# Tuning a helical minibinder against a poppy OB domain

The target is an OB domain-containing protein from Papaver, the poppy genus, and the sequence used here may cover just one domain of it.

Target sequence: MDFKLAALKLTSGQMKDVLTSRSGMTFGGTLFQRAWVQGTLVAEIKKGYFYLDDGTGIIELQLSNEHLLRNWKIGMYVMVVGLLVMRTSESPLIRVHKMVDLYGSPDREAMWYLEVIEAYKLFYDLSFEE

The binder is a 69-residue minibinder that meets the target with two helices.

Starting design: MTKEEKRAELTAEKARLFGKYMALAEENIDIKLNQPDTDESRARKAELFGQAVAVTIKMIVVRKKLVEL

Co-folded model of the target and the binder:
């Protein structure tokens, strides 16, 4: 699959407003396939599956065999990019394409939500159209 | 204080800090998008970001305490 659409910077709280149709997923009218998220690993559900807590909710991560070669530990603050799968009555799932340990940087953690808010206001806030 | 009481206290403090952080971030971005780039607006944005980092450091401490319970 060719993932030419840019990943969107989202929180799990914003994912409740993702619209799913036969044409794909949109957020604020923008078609997308992948999400860029950051948060803390808070549980390993089973091998290759983690919960990520981004302060607004829980996202489930599905890691590939390649990613399982690394030691991911509960408490790590990570950046994740991957395919977003919206599920009925369950946490959103991300099939991980890239996952990076951000290693406890308060500045990086503080900057993340600024980036999410800015992206929302510039690109996804439809209130300017109504 | 019991573990359960301490956990509830720390969870409430984390939620309070996250709300404070989001308010600071919202004001910082509102200035960035809606005010001219002046010495005054740059200074205010820098002040707000410094406060956001300070709140984030406090959230990191609370998260560590919750893990240690």
């Amino acid at each position: 699959m060719d993932f030419k659409l840019a990943a969107l910077k989202l929180t799990s709280g914003q994912m409740k407003d993702v619209l799913t149709s036969r044409s794909g997923m949109t957020f604020g009218g923008t078609l997308f396939q992948r999400a860029w998220v950051q948060g803390t690993l808070v549980a390993e559900i089973k091998k290759g599956y983690f919960y990520l807590d981004d302060g607004t909710g829980i996202i489930e991560l599905q890691l590939s065999n390649e990613h399982l070669l690394r030691n991911w530990k509960i408490g790590m603050y990570v950046m994740v990019v991957g395919l977003l799968v919206m599920r009925t009555s369950e946490s959103p799932l991300i099939r991980v394409h890239k996952m990076v340990d951000l290693y406890g940087s308060p500045d990086r953690e503080a900057m993340w939500y600024l980036e999410v808010i800015e992206a929302y206001k510039l690109f996804y806030d439809l209130s300017f159209e109504e | 204080m019991t573990k359960e009481e301490k956990r509830a206290e720390l969870t409430a403090e984390k939620a309070r800090l996250f709300g404070k952080y989001m308010a600071l971030a919202e004001e910082n971005i509102d200035i960035k998008l809606n005010q001219p780039d002046t010495d005054e607006s740059r200074a205010r944005k820098a002040e707000l970001f410094g406060q956001a980092v300070a709140v984030t450091i406090k959230m990191i401490v609370v998260r560590k305490k919750l893990v240690e319970l």

The site centers on a helical stretch of the target from P106 to L122. It mixes nonpolar and aromatic side chains (P106, A110, M111, Y113, L114, I117) with charged ones (D107, E109, E118, K121). Beside it lie a loop carrying G55 and a strand carrying T40. The binder's first helix runs from that loop toward K121, while its second covers the end around P106.

Nothing here was measured in a lab: the structures and the effect of every mutation are computed predictions. Each variant is built on the best design so far and compared with it. Mutations always refer to the binder.

## 1. F18→Y and I29→V

With F18→Y and I29→V, predicted binding is weakened relative to the starting design. Both sit in the first helix. Y18 adds a hydroxyl but keeps phenylalanine's neighbors, the target's G55, T56 and Y113. The smaller V29 still meets the target's L114, I117 and E118, and also touches K121. These contacts don't explain the drop, and the pair is discarded.

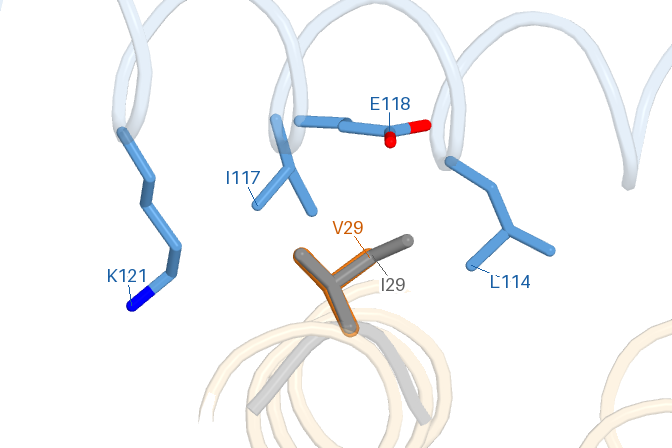
I29→V beside the target's L114, I117, E118 and K121, with the old side chain in gray, the new one in orange and target residues in blue. Only one of the repeated predictions is pictured each time, with dashes for its possible hydrogen bonds; the description keeps to bonds found in a majority of the models.

## 2. I57→T and R63→N

As far as predicted binding goes, I57→T with R63→N is strongly detrimental. In the second helix, T57 stays against the target's P106. R63, however, rested on the target's T40 and formed a salt bridge with E109, whereas the short, neutral asparagine only grazes D53. Some first-helix contacts fade too. The lost charge pair is a plausible cause, though this variant cannot separate the two mutations.

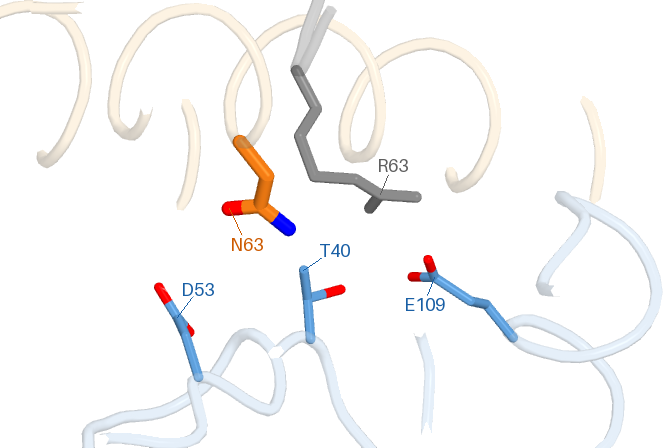
R63→N near the target's T40, D53 and E109.

## 3. R63→Y

Following R63→Y, the modelled complex is far less stable, and the binder can no longer be placed on the target with confidence. Tyrosine is large and can hydrogen-bond, but it has no positive charge to offer the target's E109. This time the change at position 63 is responsible on its own, and arginine stays.

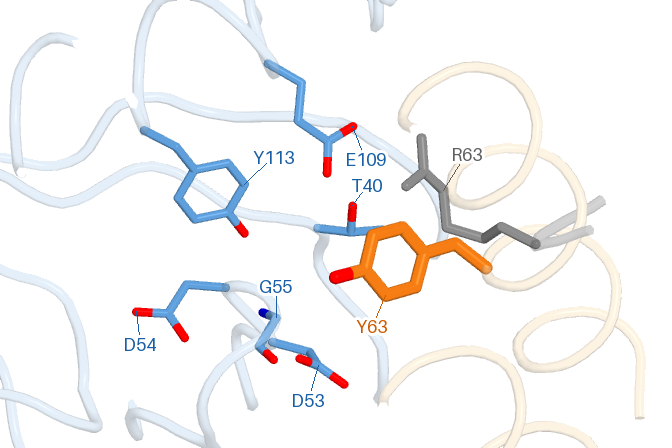
R63→Y with the target's T40, D53, D54, G55, E109 and Y113.

## 4. T56→V

For T56→V, the prediction is improved binding relative to the best design so far. Valine has nearly the shape of threonine, with a methyl in place of the hydroxyl. From the second helix it keeps contact with the target's P106 and E109 and adds A110. The binder's Y21 also gains a hydrogen bond to the backbone of E109, while its F18 slips off Y113.

A fully nonpolar side chain probably suits a spot flanked by proline and alanine, where a hydroxyl would be costly to bury. V56 is carried forward.

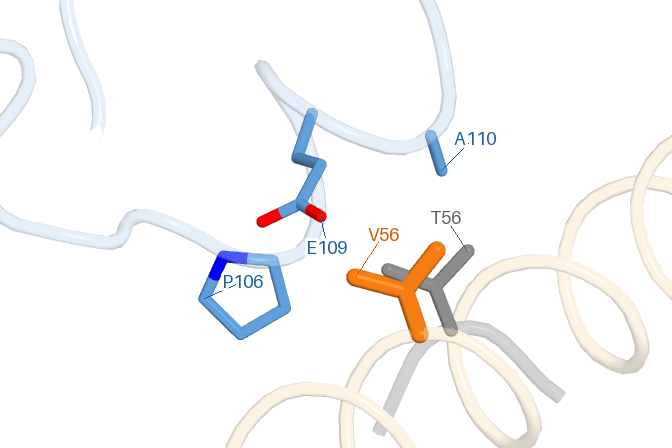
T56→V against the target's P106, E109 and A110.

## 5. Y21→S and I60→W

In terms of predicted binding, Y21→S with I60→W is beneficial. In the first helix, serine gives up tyrosine's hydrogen bonds to the target backbone at E109, A110 and Y113, and keeps only a contact with Y113. The binder's F18 and A25 now touch that residue as well.

In the second helix, I60 reached only the target's P106. Tryptophan spreads across Y77 and the stretch from Y103 to P106, and hydrogen-bonds to E109. A broad ring with an NH donor is a natural fit for such a surface, but the gain belongs to the pair, since neither mutation is tested alone. Both join V56 in the best design so far.

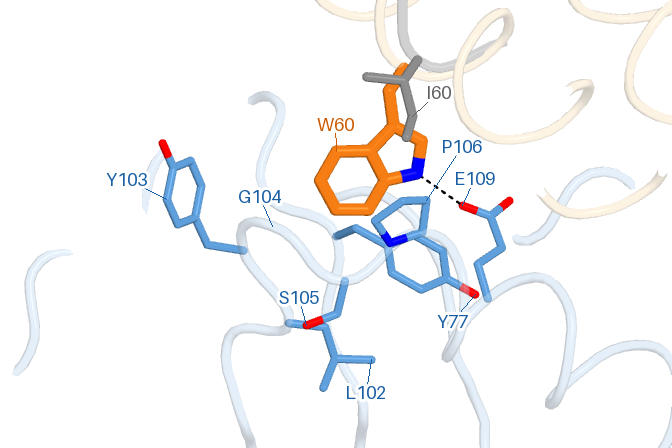
I60→W among the target's Y77, L102 to P106, and E109.

## 6. F49→I and V56→I

After F49→I and V56→I, the complex is predicted to be about equally stable. Isoleucine at 49 keeps the target's L114 but loses A110 and M111, which the phenylalanine ring covered. Isoleucine at 56 keeps valine's partners and extends to the target's Y113. A loss and a gain may cancel, or both may be minor. Neither mutation is kept.

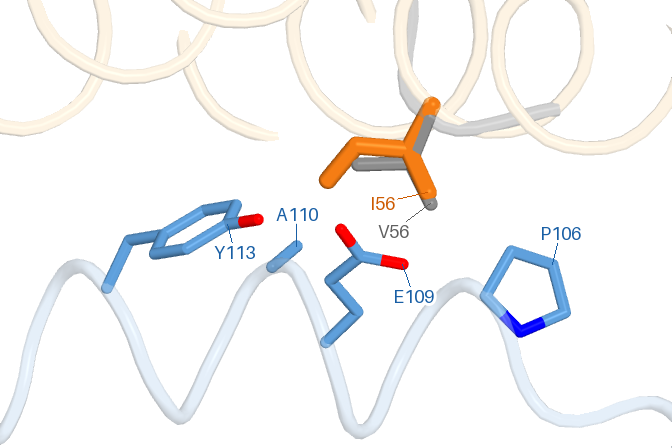
V56→I beside the target's P106, E109, A110 and Y113.

## 7. R63→M

With R63→M, predicted binding is greatly weakened, and no reliable bound arrangement emerges. In the best design so far, R63 hydrogen-bonds to the target's T40 and pairs with E109. Methionine is similarly long and flexible, but lacks both the charge and the hydrogen-bond donors. Reach alone appears insufficient here.

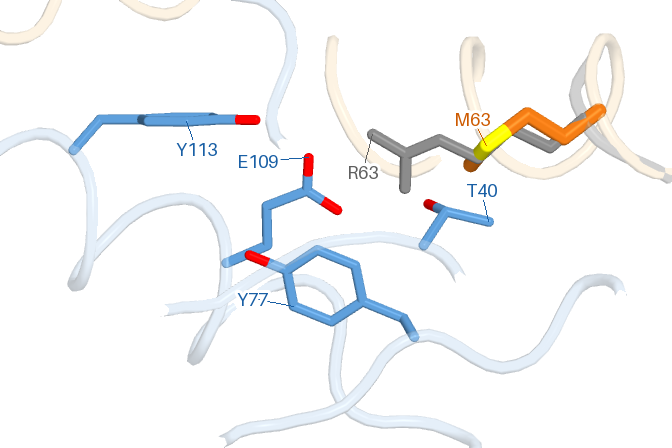
R63→M, laid onto the earlier design's pose, with the target's T40, Y77, E109 and Y113.

## 8. F18→Y and M22→L

For predicted binding to the target, F18→Y with M22→L is detrimental. Y18 trades contact with the target's T56 for D54, while keeping G55 and Y113. Leucine at 22, shorter and more branched than methionine, holds the target's Y113 but loses I117. Either change could be the cause, although F18→Y has now appeared in two weaker variants. Both are dropped.

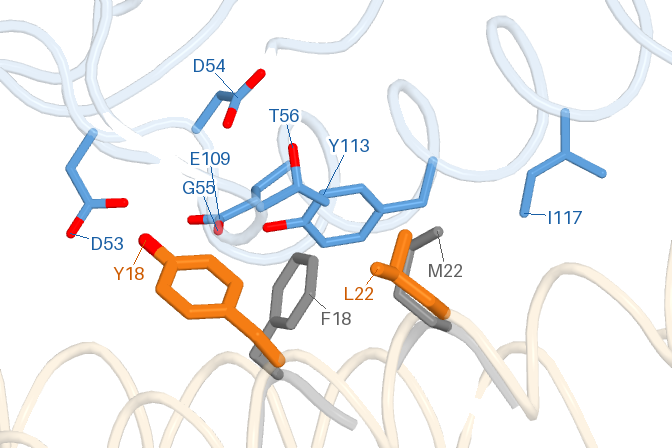
F18→Y and M22→L near the target's D53 to T56, E109, Y113 and I117.

## 9. S21→A and V56→M

Following S21→A and V56→M, the modelled complex is less stable. A21 has no consistent contact with the target, where serine touched Y113. M56 reaches Y113 in addition to valine's partners, but the binder's W60 loses the target's Y103, and R63 loses its hydrogen bond to T40. The longer methionine may nudge the second helix out of place, though the alanine could also contribute. S21 and V56 stay.

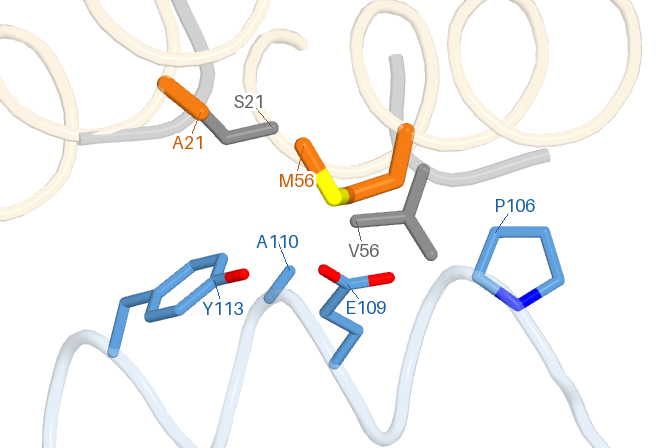
V56→M and S21→A with the target's P106, E109, A110 and Y113.

## 10. A25→G and I29→L

For A25→G with I29→L, the prediction is much weaker binding. A25's methyl sat against the target's Y113 and L114, while glycine only brushes L114 and I117. L29 loses the target's K121, and further along the helix the binder's K32 and L33 lose packing against E118 and L122. Glycine tends to destabilize helices and leucine branches differently from isoleucine, so either could loosen this stretch.

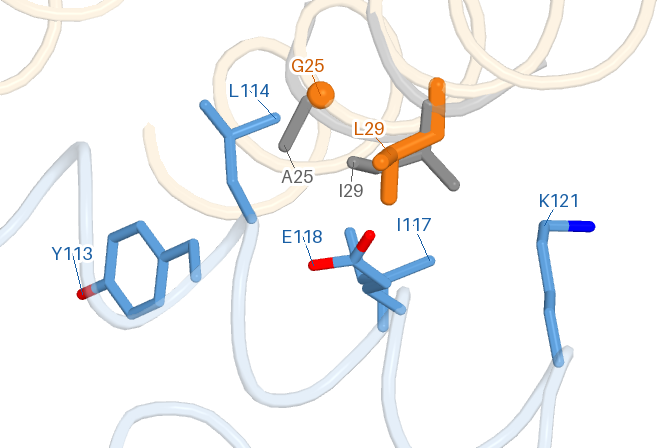
I29→L and A25→G along the target's Y113, L114, I117, E118 and K121.

## 11. I29→H and R63→E

As far as predicted binding goes, I29→H with R63→E is severely detrimental, leaving the binder's position uncertain. Histidine puts a polar ring where isoleucine met the target's L114 and I117. Glutamate puts a negative charge where arginine paired with the target's E109. Losing R63 has already been enough for a drop this large, so little can be concluded about H29.

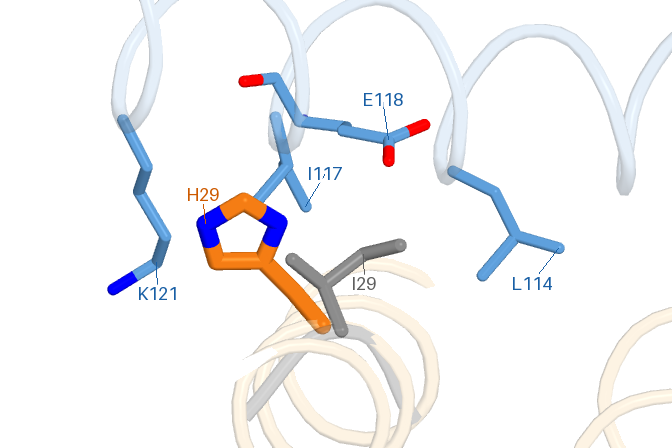
I29→H, laid onto the earlier design's pose, with the target's L114, I117, E118 and K121.

## 12. A52→F and R63→H

After A52→F and R63→H, the predicted complex is far less stable, with no trustworthy model of the interface. A52, in the second helix, only skimmed the target's A110, and a phenyl ring may or may not fit there. Histidine is shorter than arginine and mostly uncharged at neutral pH, making it an unlikely substitute opposite the target's E109. That change could account for the result by itself.

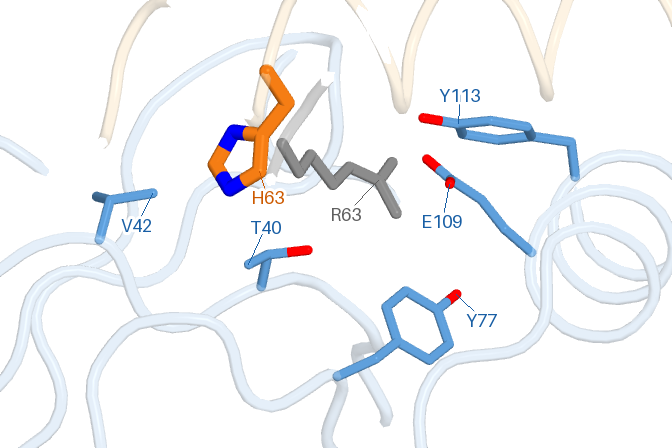
R63→H with the target's T40, V42, Y77, E109 and Y113.

## 13. E26→A and R63→F

With E26→A and R63→F, predicted binding is sharply weakened, and again the binder finds no dependable placement. The pair removes charged partners at opposite ends of the site: E26 for the target's K121, and R63 for its E109. Phenylalanine cannot replace arginine's polar interactions, which probably masks whatever E26→A does.

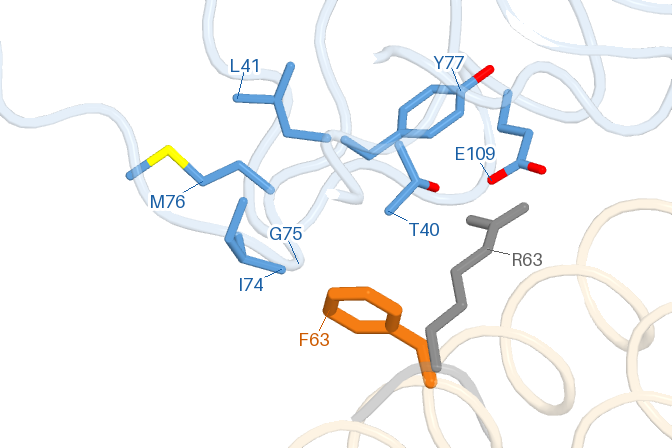
R63→F, laid onto the earlier design's pose, with the target's T40, L41, I74 to Y77, and E109.

## 14. M59→E

In terms of predicted binding, M59→E is roughly neutral. M59, in the second helix, made only glancing contact with the target's E109 and Y113. Glutamate gains a hydrogen bond to Y113 but sits close to the like-charged E109, and the neighboring W60 loses the target's Y103, S105 and P106. The new bond may offset those costs. Methionine is retained.

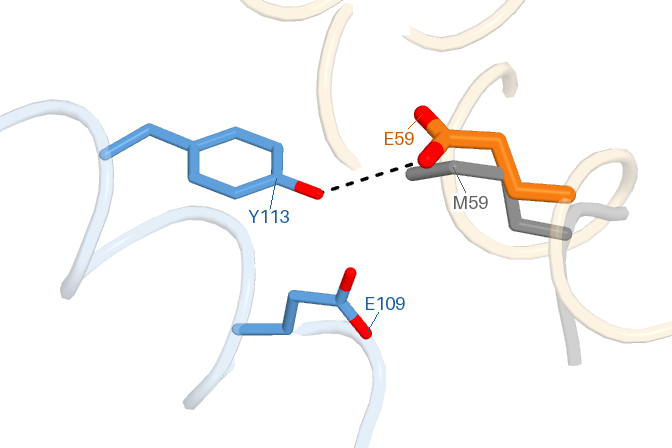
M59→E next to the target's E109 and Y113.

## 15. W60→R

Following W60→R, the modelled complex is about as stable as before. Arginine still lies against the target's Y77 and P106. It exchanges the rest of tryptophan's packing for hydrogen bonds to the backbone of L102 and Y103, and forms a salt bridge with E109. Both side chains are large and can donate a hydrogen bond, which may be why they serve similarly. W60 stays.

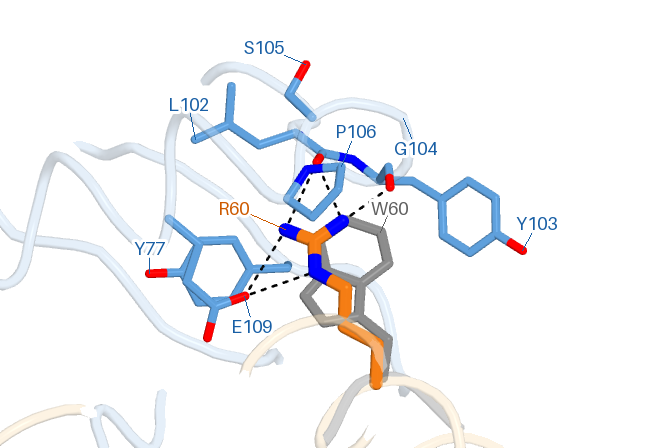
W60→R among the target's Y77, L102 to P106, and E109.

## 16. E26→Q

For E26→Q, predicted binding is essentially unchanged. The salt bridge to the target's K121 disappears, and glutamine only lightly touches I117 and K121. This charge pair seems to contribute little, perhaps because it lies at the edge of the site, where water competes for it. The mutation is not adopted.

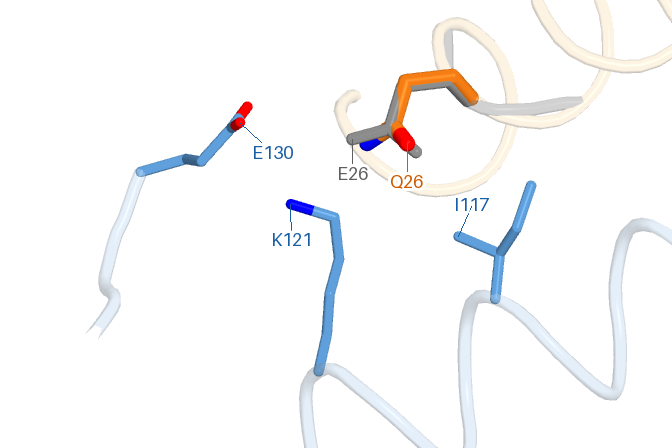
E26→Q near the target's I117, K121 and E130.

## 17. I29→V

As far as predicted binding goes, I29→V on its own is about neutral. Valine keeps isoleucine's branching near the backbone and all its target partners: L114, I117, E118 and K121. This points toward F18→Y as the liability in variant 1, although the surrounding design has changed since then. I29 remains.

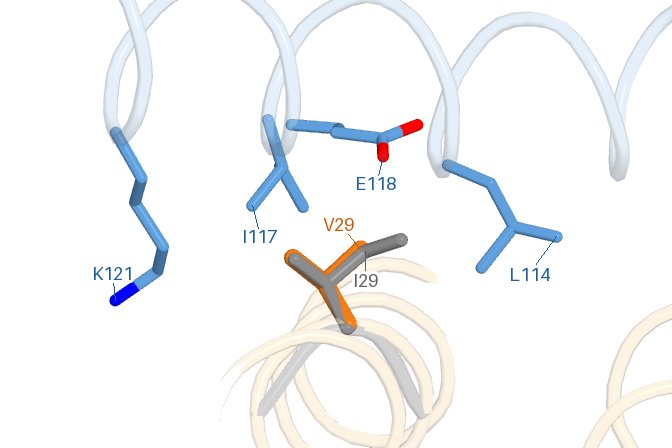
I29→V against the target's L114, I117, E118 and K121.

## 18. N28→I and K32→E

After N28→I and K32→E, the complex is predicted to be about equally stable. In the first helix, I28 touches the target's L114 just as asparagine did. E32 replaces a salt bridge to the target's E118 with a nearby like charge. Either that bridge matters little or the more hydrophobic isoleucine compensates. Neither mutation is kept.

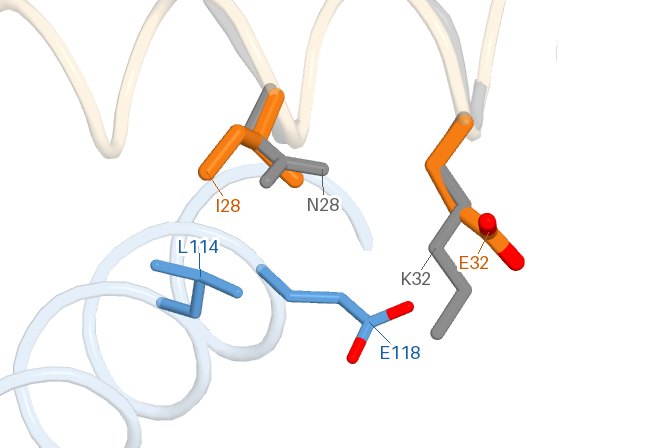
K32→E and N28→I beside the target's L114 and E118.

## The resulting design

The best design overall is variant 5, which carries Y21→S, T56→V and I60→W. It is predicted to bind far better than the starting design, and its interface is modelled with confidence.

Final sequence: MTKEEKRAELTAEKARLFGKSMALAEENIDIKLNQPDTDESRARKAELFGQAVAVVIKMWVVRKKLVEL

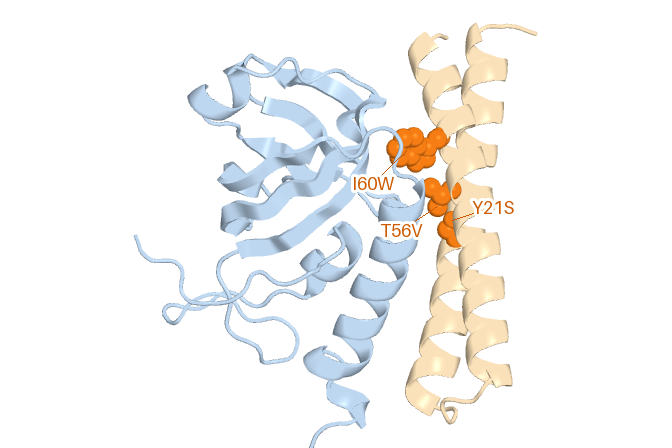
The whole final complex, with the target in pale blue, the binder in pale orange and the side chains that differ from the start as orange spheres.

## What this target wants from a binder

Above all, the predictions favor arginine at binder position 63, facing the target's T40 and E109. Every variant that replaces it fares far worse, including the lone changes to tyrosine and methionine. Charge seems less important at the other end of the site, where variants lacking the salt bridges from binder positions 26 or 32 can hold level.

Along the rest of the second helix, the predictions favor a compact nonpolar residue at 56, valine or perhaps isoleucine, against the target's P106 and A110. Position 60 does well with a large hydrogen-bond donor, tryptophan or arginine, that reaches the target's Y77, the loop before P106, and E109.

On the first helix, the favored design lays F18, M22, A25 and I29 along a strip running from the target's G55 across Y113, L114 and I117. Valine also serves at 29, and a small serine at 21 works alongside W60.

The clearest thing to avoid is losing R63. Tyrosine at 18 is also suspect. M22→L, S21→A, V56→M, A25→G and I29→L call for caution too, though each appears only as half of a pair predicted to bind more weakly.